# Side-chain recognition between a minibinder and an archaeal ribonuclease HII

The surface that this binder covers on archaeal ribonuclease HII is a patchwork of helices and loops. Lysines and arginines are plentiful, and among them lie exposed backbone groups and nonpolar side chains. The 64-residue minibinder meets this surface mainly with its second and third helices.

Target sequence: MLVCGIDDAGRGAVIGPLVIAGVLIEEENVHKLVEIGVKDSKTLTPKRRERLTEEILKIVKDHYVVKLAPSEIDRVVEAGKKLHKLNRLEAQAMAEVVRRLKPDIVYVDASDVSAERFGRHILEEVPFKVKIVSKHKADRIYPVVSAASILAKVERDRAIAEIRRRYGDFGSGYITDVKTVRFLERWIRTHGSYPDFVRKSWKPAKRLKDRASPGQARLL

Starting binder sequence: DEDEMDAGLPPEYRFLRRTERAERRYNETFYMFEDIERELRAIFGPSEEISDAALDVLEFVFGF

The two are predicted to dock like this:
């Protein structure tokens, strides 16, 4: 029996991609994920987490990563109900993972407040028979989801580290971070518009643009 | 100060630890609304309207 786990990283960030990762493993090999410590990964250093990723990829039969760029997120969520549209986009991306890996059963970490609805939305996009288990905090329950969570986090960390290398220290990339807010304010004052690595549809980013815009400053 | 919390780490790892903490804070907020939605479902039964209301409040509270 082929088992899949799926999770994401960076859902709430204003900077960088939203990363979805899935792993495919034979049921008889799931214990190998537990033995390398995927369920205890939350306390690992970034370097140890990258090492653990290498071990996961040796154990699993296959894996797949979907990176949703800020522009793709913006296109979908521009209509105002951001979290509703984002949840649908994530369900579509997770369905892409399921279509690519073709499991018998898939465990997902639910990105909607309704785990059941999230599971239904995924199945709407899968044209073959698959059993789905959609749960909140699934990465704490299912080793295959723990492994997928590690992959998603490492892939997102790599993506945002590259952005930081090119453009400087933007903090965490979350709008609740003062370093991120200051970076975005400086960027808008200098350039007048956000770069492609910013989720421009985020309301706090729009408010910062309106407040910091050179045209706005001119009126006062 | 988060930079001081991580002073013993190389600069690249300090950056990644900062992003990790921010993501954890976001997820904890989201989990709180999952708990509220679950409690409302127990009282009123499952409904798309309750799930949508929870998302609307989360968007408002988190400033999205």
């Amino acid at each position: 029996m082929l088992v899949c786990g799926i999770d994401d990283a960076g859902r709430g960030a204003v900077i960088g991609p939203l990363v979805i990762a899935g792993v495919l493993i034979e049921e008889e090999n799931v214990h190998k994920l537990v033995e390398i410590g995927v369920k205890d990964s939350k306390t690992l250093t970034p370097k140890r987490r990258e090492r653990l990723t290498e071990e996961i990829l040796k154990i699993v039969k296959d894996h797949y990563v979907v990176k949703l760029a800020p522009s793709e997120i913006d296109r979908v969520v521009e209509a105002g109900k951001k979290l509703h549209k984002l949840n649908r986009l994530e369900a579509q991306a997770m369905a892409e993972v399921v279509r690519r890996l073709k499991p018998d059963i898939v465990y997902v970490d639910a990105s909607d407040v309704s785990a059941e609805r999230f599971g239904r939305h995924i199945l709407e996009e899968v044209p073959f028979k698959v059993k789905i288990v959609s749960k909140h905090k699934a990465d704490r329950i299912y080793p295959v989801v723990s492994a997928a969570s590690i992959l998603a986090k490492v892939e997102r960390d790599r993506a945002i580290a590259e952005i930081r290398r090119r453009y400087g220290d933007f903090g965490s990339g979350y709008i609740t971070d003062v370093k991120t807010v200051r970076f975005l304010e400086r960027w808008i004052r200098t350039h007048g518009s956000y770069p492609d690595f910013v989720r421009k549809s985020w309301k706090p980013a729009k408010r910062l643009k309106d407040r910091a815009s050179p045209g706005q400053a001119r009126l006062l | 100060d988060e930079d001081e919390m991580d002073a013993g780490l190389p600069p690249e790892y300090r950056f990644l630890r900062r992003t990790e903490r921010a993501e954890r804070r976001y997820n904890e907020t989201f989990y709180m609304f999952e708990d509220i939605e679950r409690e409302l479902r127990a009282i009123f039964g499952p409904s798309e309207e309750i799930s949508d209301a929870a998302l609307d409040v989360l968007e408002f509270v988190f400033g999205f």

All structures here are computational predictions, and every outcome is calculated from their interfaces, not measured. Each step makes one substitution in the running best, which is initially the starting binder.

## Step 1: E to N at position 59

Changing E to N at position 59, in the binder's third helix, makes the modelled interaction much weaker. The glutamate lies against target K81, K82 and L83 and hydrogen bonds to the backbone of K82. The variant cannot be placed reliably, so its contacts are unknown. Asparagine is shorter and uncharged, and may be unable to hold that backbone in the same way. The binder keeps E59.

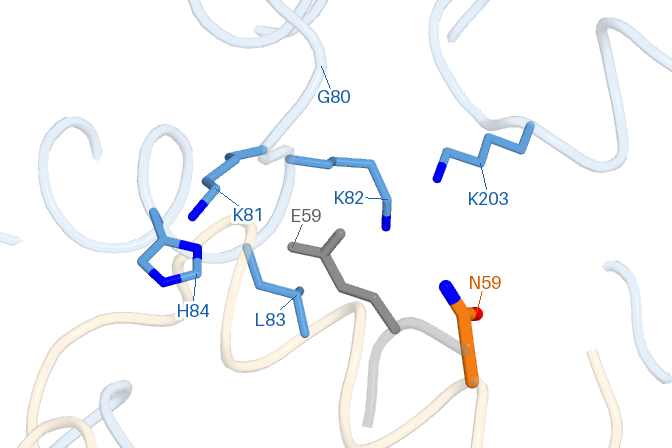
E to N at position 59 near target K81, K82 and L83, with the variant laid onto the earlier pose, the old side chain gray, the new one orange and target residues blue. Only one of the repeated predictions is pictured each time, with dashes for its possible hydrogen bonds; the text counts only contacts that most of the models share.

## Step 2: R to Y at position 17

Predicted affinity is lower with R to Y at position 17, in the second helix. The arginine rests on target P46, whereas the tyrosine variant has no dependable binding geometry. A rigid ring may fit here less easily than a flexible chain, although one contact is thin evidence. The arginine stays.

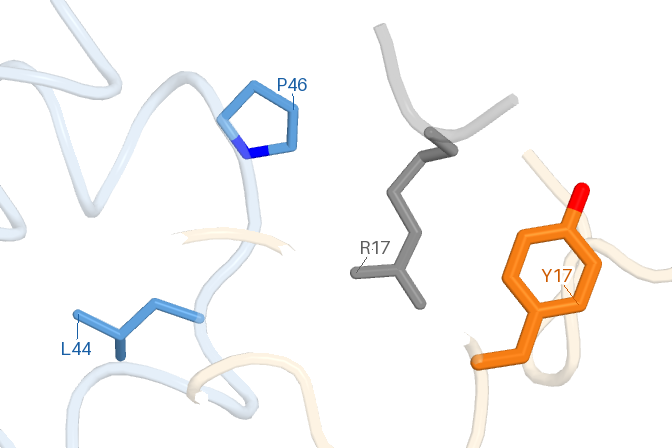
R to Y at position 17 beside target L44 and P46, with the variant overlaid on the earlier pose.

## Step 3: E to D at position 48

The substitution E to D at position 48, in the third helix, leaves predicted affinity about the same. Glutamate forms salt bridges with target R117 and R120. Aspartate, one methylene shorter, keeps the bridge to R120 and meets R117 through packing and a backbone hydrogen bond. Elsewhere, binder F15 loses touch with target A161. The changes appear to balance, and E48 is retained.

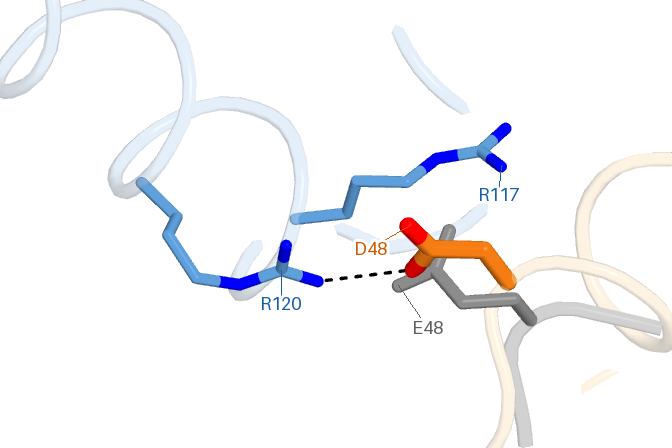
E to D at position 48, with target R117 and R120.

## Step 4: A to M at position 22

The modelled interaction gets weaker with A to M at position 22. This second-helix alanine sits against target Y174, and the methionine variant's placement is uncertain. The space beside the ring plausibly suits a methyl group better than a long side chain. The running best is unchanged.

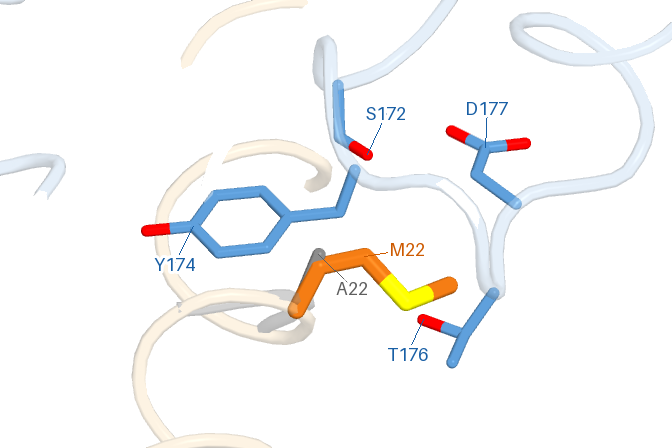
A to M at position 22, with target S172, Y174, T176 and D177.

## Step 5: F to I at position 64

At the binder's C-terminus, F to I at position 64 makes the modelled interaction stronger. Phenylalanine contacts target K82, L83 and W202. Isoleucine gives up L83, keeps the other two and adds a main-chain hydrogen bond to the backbone of target K203. The smaller hydrophobic side chain may let the chain end settle where the two backbones can pair. I64 is carried forward.

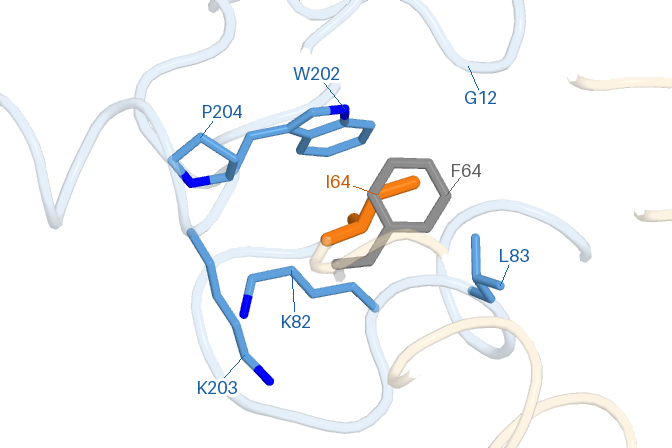
F to I at position 64, with target K82, L83, W202 and K203.

## Step 6: Y to F at position 13

With Y to F at position 13, in the second helix, predicted affinity is much lower. The tyrosine lies against target P46 and K47, and removing its hydroxyl leaves no trustworthy model of the complex. No hydrogen bond to the target is seen for that hydroxyl, so the contacts do not explain the loss. The binder keeps Y13.

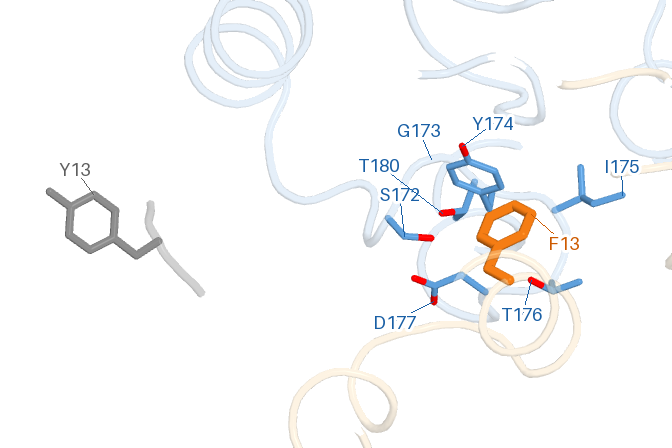
Y to F at position 13, with the variant overlaid on the earlier pose and target residues including S172, Y174 and D177 drawn.

## Step 7: A to V at position 54

Predicted affinity is higher after A to V at position 54, in the third helix. Both residues touch target V113, and valine's two extra carbons probably fill that nonpolar contact more fully. Other contacts also appear: binder E37 meets target S114, binder L58 meets target L83, and binder E59 hydrogen bonds to the L83 backbone. Binder T19 loses its hydrogen bond to the backbone of target S172. V54 joins I64 in the running best.

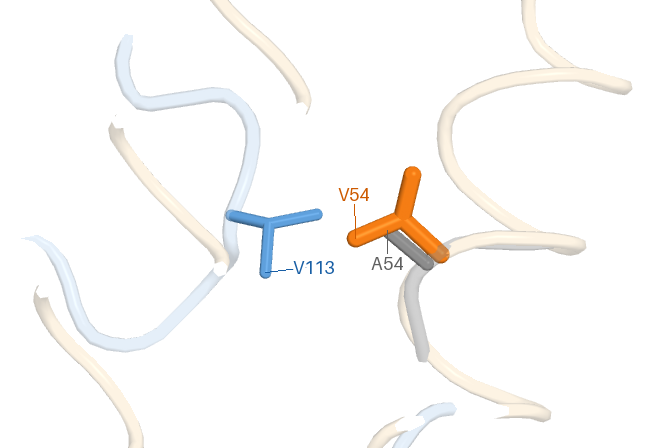
A to V at position 54, with target V113.

## Step 8: E to D at position 20

The modelled interaction is essentially unchanged by E to D at position 20, in the second helix. Glutamate forms a salt bridge with target R49 and leans on target K153. Aspartate pairs with both positive charges but also lies near target D157, whose repulsion may cancel the benefit. Binder L55 additionally touches target L83. The substitution is not kept.

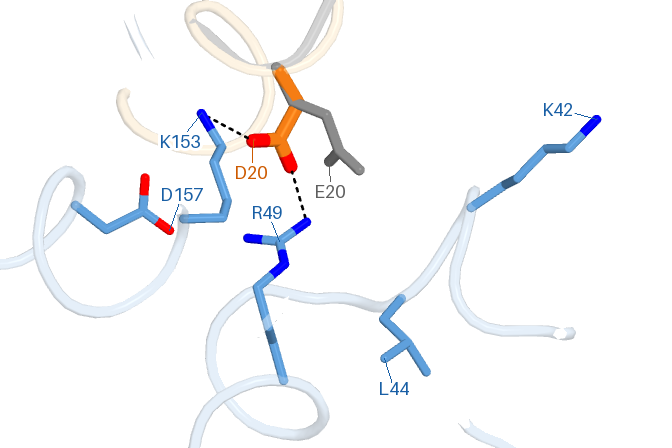
E to D at position 20, with target R49, K153 and D157.

## Step 9: L to G at position 16

Substituting L to G at position 16 greatly weakens the modelled interaction. Leucine reaches from the second helix to target P46 and D157, while glycine makes no lasting contact. Nearby, binder F15 loses target A161 and binder T19 loses target I160 and S172, though contacts form farther along the binder. Glycine removes a nonpolar side chain and tends to loosen helices, and both effects may contribute. The leucine stays.

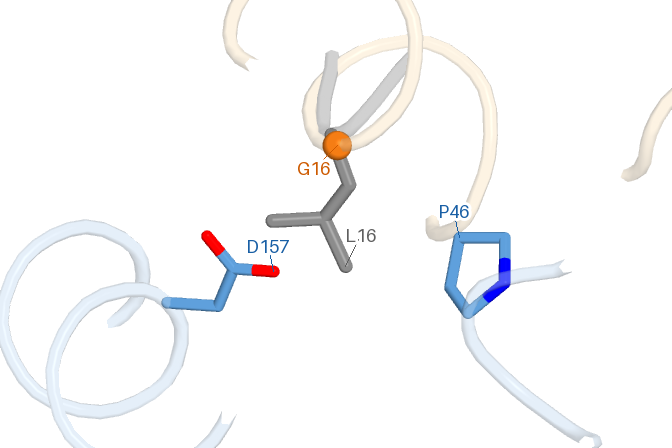
L to G at position 16, with target P46 and D157.

## Step 10: V to Y at position 54

Predicted affinity is far lower with V to Y at position 54. Valine sits against target V113, but the tyrosine variant finds no convincing position on the target. Together with the alanine comparison, this suggests a space that accepts a small branched side chain but not a large ring. V54 remains.

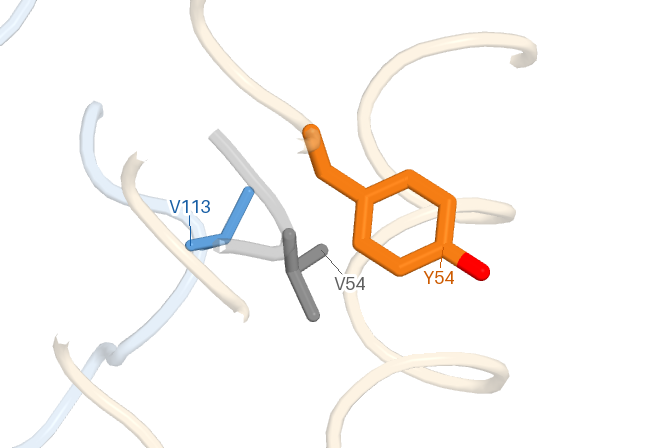
V to Y at position 54, with target V113.

## Step 11: P to Y at position 11

Early in the second helix, P to Y at position 11 gives lower predicted affinity. Proline only grazes target R164, whereas tyrosine lies against it and forms a hydrogen bond. Other contacts are gained too, although binder T19 loses its packing against target I160. These changes do not readily explain the result, and they show that added contacts need not improve a prediction. Proline is retained.

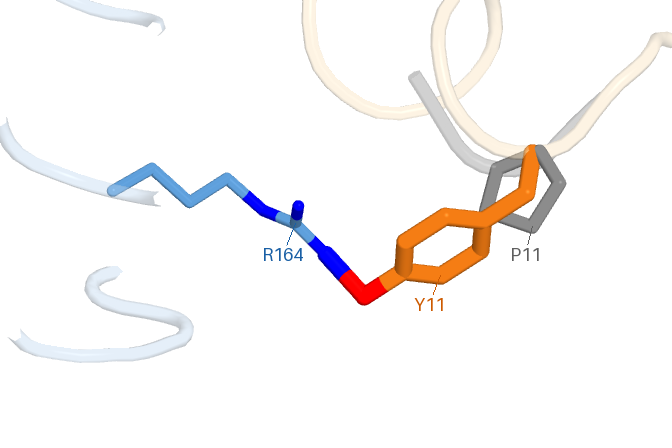
P to Y at position 11, with target R164.

## Step 12: E to A at position 34

The modelled interaction gets stronger with E to A at position 34, in the second helix. Glutamate contacts target V113 and H136, and alanine keeps only H136. However, binder F30 and Y31 now also reach that histidine, and F30 gains target D112. Farther away, binder T19 loses contact with target S172. Trimming a charged side chain may let the aromatic neighbours approach more closely. The running best now carries A34, V54 and I64.

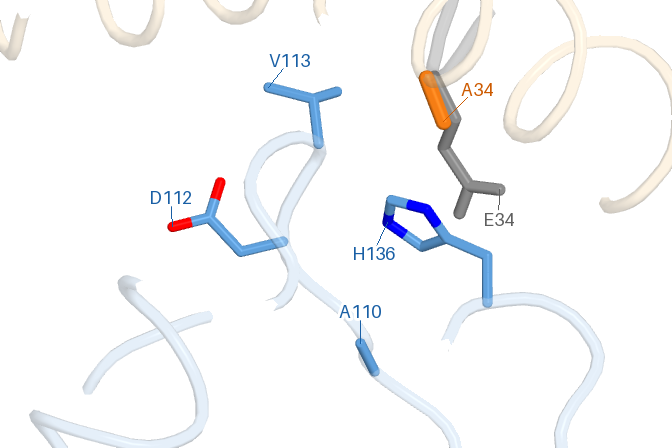
E to A at position 34, with target D112, V113 and H136.

## Step 13: E to D at position 20

In the updated running best, E to D at position 20 makes no appreciable difference to predicted affinity. Aspartate keeps glutamate's salt bridge to target R49 and adds one to target K153, again close to the target's negative D157. New contacts of binder R17 with target P46 and binder T19 with target S172 bring no evident advantage. E20 stays.

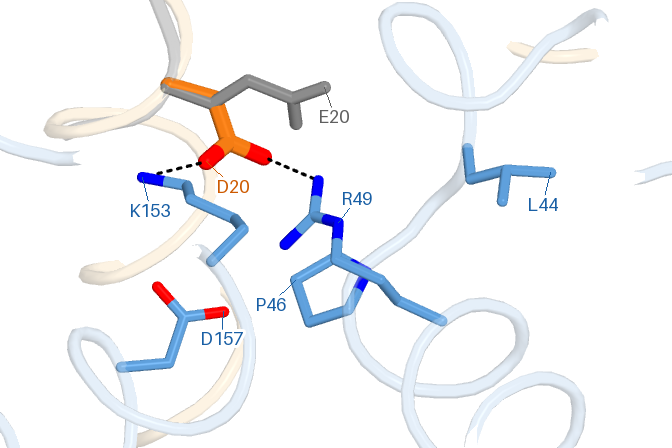
E to D at position 20, with target P46, R49, K153 and D157.

## Step 14: E to W at position 59

Changing E to W at position 59 weakens the modelled interaction. Glutamate lies along target K81, K82 and L83 and hydrogen bonds to the backbone of the latter two. Tryptophan touches only target L86. Binder L55 also loses target L83 and H84, and binder D56 loses a salt bridge with target K81, despite some gains elsewhere. Since neither asparagine nor tryptophan matches it, glutamate probably supplies a useful combination of reach and hydrogen-bond acceptors. It is retained.

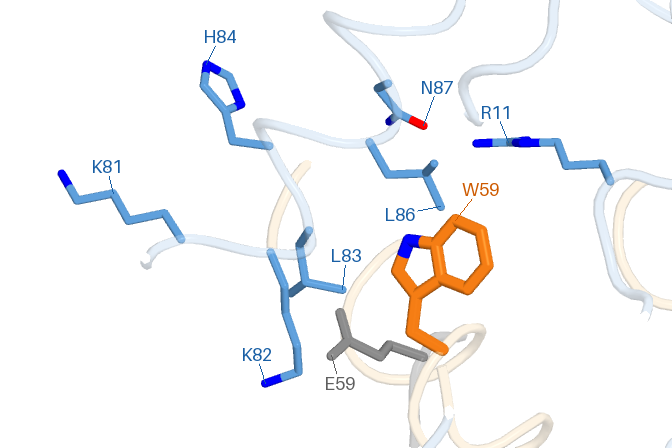
E to W at position 59, with target K81, K82, L83, H84 and L86.

## Step 15: L to M at position 58

Predicted affinity holds roughly steady with L to M at position 58, in the third helix. Either side chain rests on target L83, as might be expected of similarly sized nonpolar groups. Binder D56 gains packing against target K81, while binder L55 loses target L83. The running best keeps leucine.

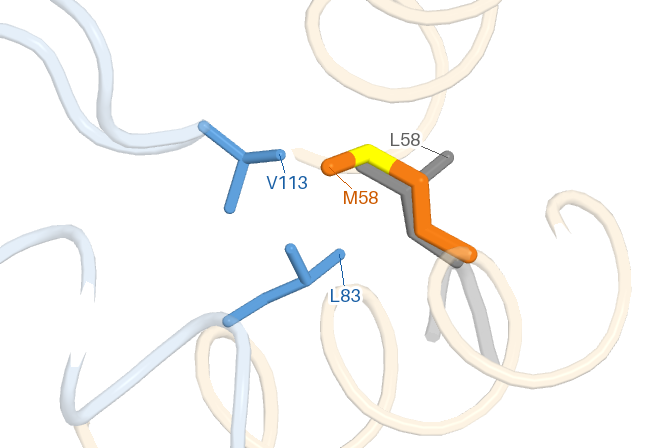
L to M at position 58, with target L83 and V113.

## Step 16: E to M at position 23

The modelled interaction becomes much weaker with E to M at position 23, in the second helix. Glutamate contacts target A9 and Y174 and hydrogen bonds to the backbone of target G10. Methionine merely brushes target T176, and the binder shifts: its D3, Y13 and F15 lose target K179, P46 and I160, respectively, as other contacts form. The carboxylate, which methionine cannot mimic, seems to help hold the helix in register. E23 is kept.

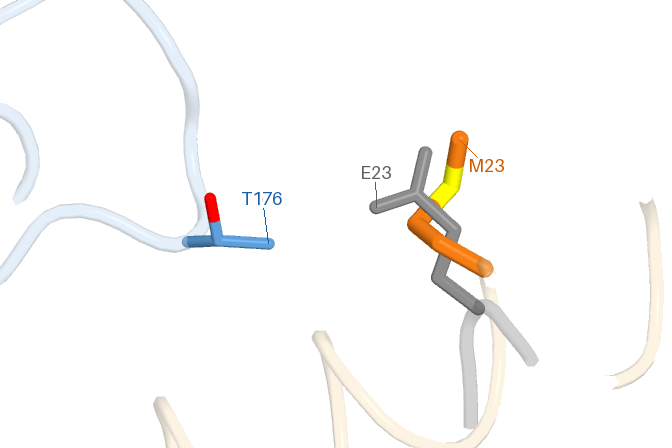
E to M at position 23 near target T176, with the old binder overlaid on the new pose.

## Step 17: E to D at position 48

With E to D at position 48, predicted affinity is about level with that of the running best. As before, the salt bridge to target R120 survives, and the one to target R117 gives way to a backbone hydrogen bond. Binder D52 adds a hydrogen bond to target H84. Either acid appears to suit this basic patch, and the substitution is not adopted.

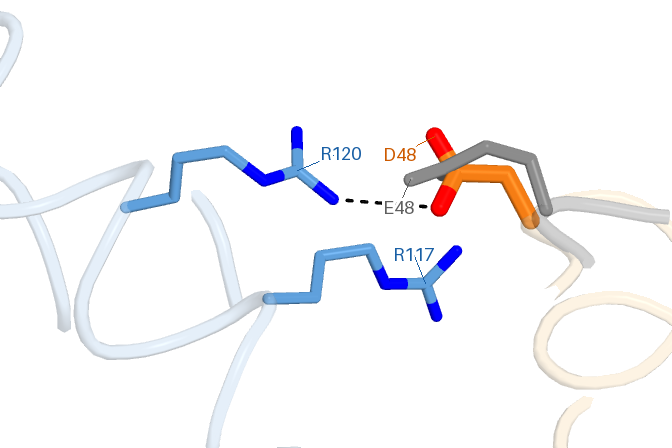
E to D at position 48, beside target R117 and R120.

## The resulting binder

The best design overall combines F to I at position 64, A to V at position 54 and E to A at position 34. Its complex is modelled with confidence, and its predicted affinity is much higher than that of the starting binder.

Final binder sequence: DEDEMDAGLPPEYRFLRRTERAERRYNETFYMFADIERELRAIFGPSEEISDAVLDVLEFVFGI

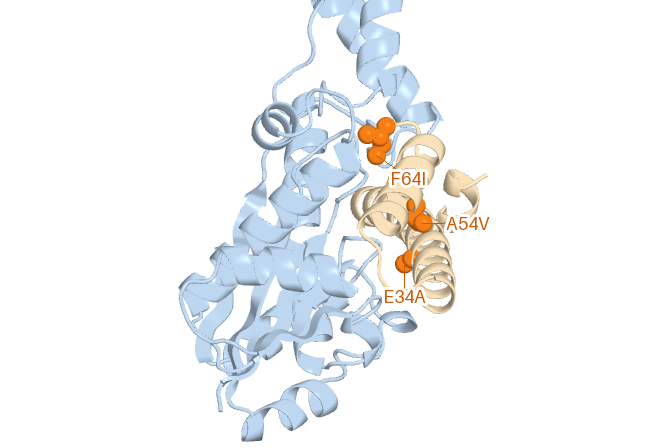
The whole final complex, with the target pale blue, the binder pale orange and the side chains that differ from the start as orange spheres.

## What this target wants from a binder

The predictions favor glutamates at binder positions 23 and 59, where they reach the target backbone at G10 and at K82 and L83. They also favor tyrosine at 13 and leucine at 16, both against target P46. These positions appear to carry the interface, since a substitution at each causes a large predicted loss.

Elsewhere the models prefer modest nonpolar side chains: alanine at 22 against target Y174, alanine at 34 beside target H136, valine at 54 against target V113 and isoleucine at 64 near target W202. They accept either acid at positions 20 and 48, which face positive charges, and either leucine or methionine at 58.

The predictions argue against extra bulk at 22, a large ring at 54, glycine at 16, phenylalanine at 13, tyrosine at 11 or 17, and loss of the carboxylate at 23 or 59.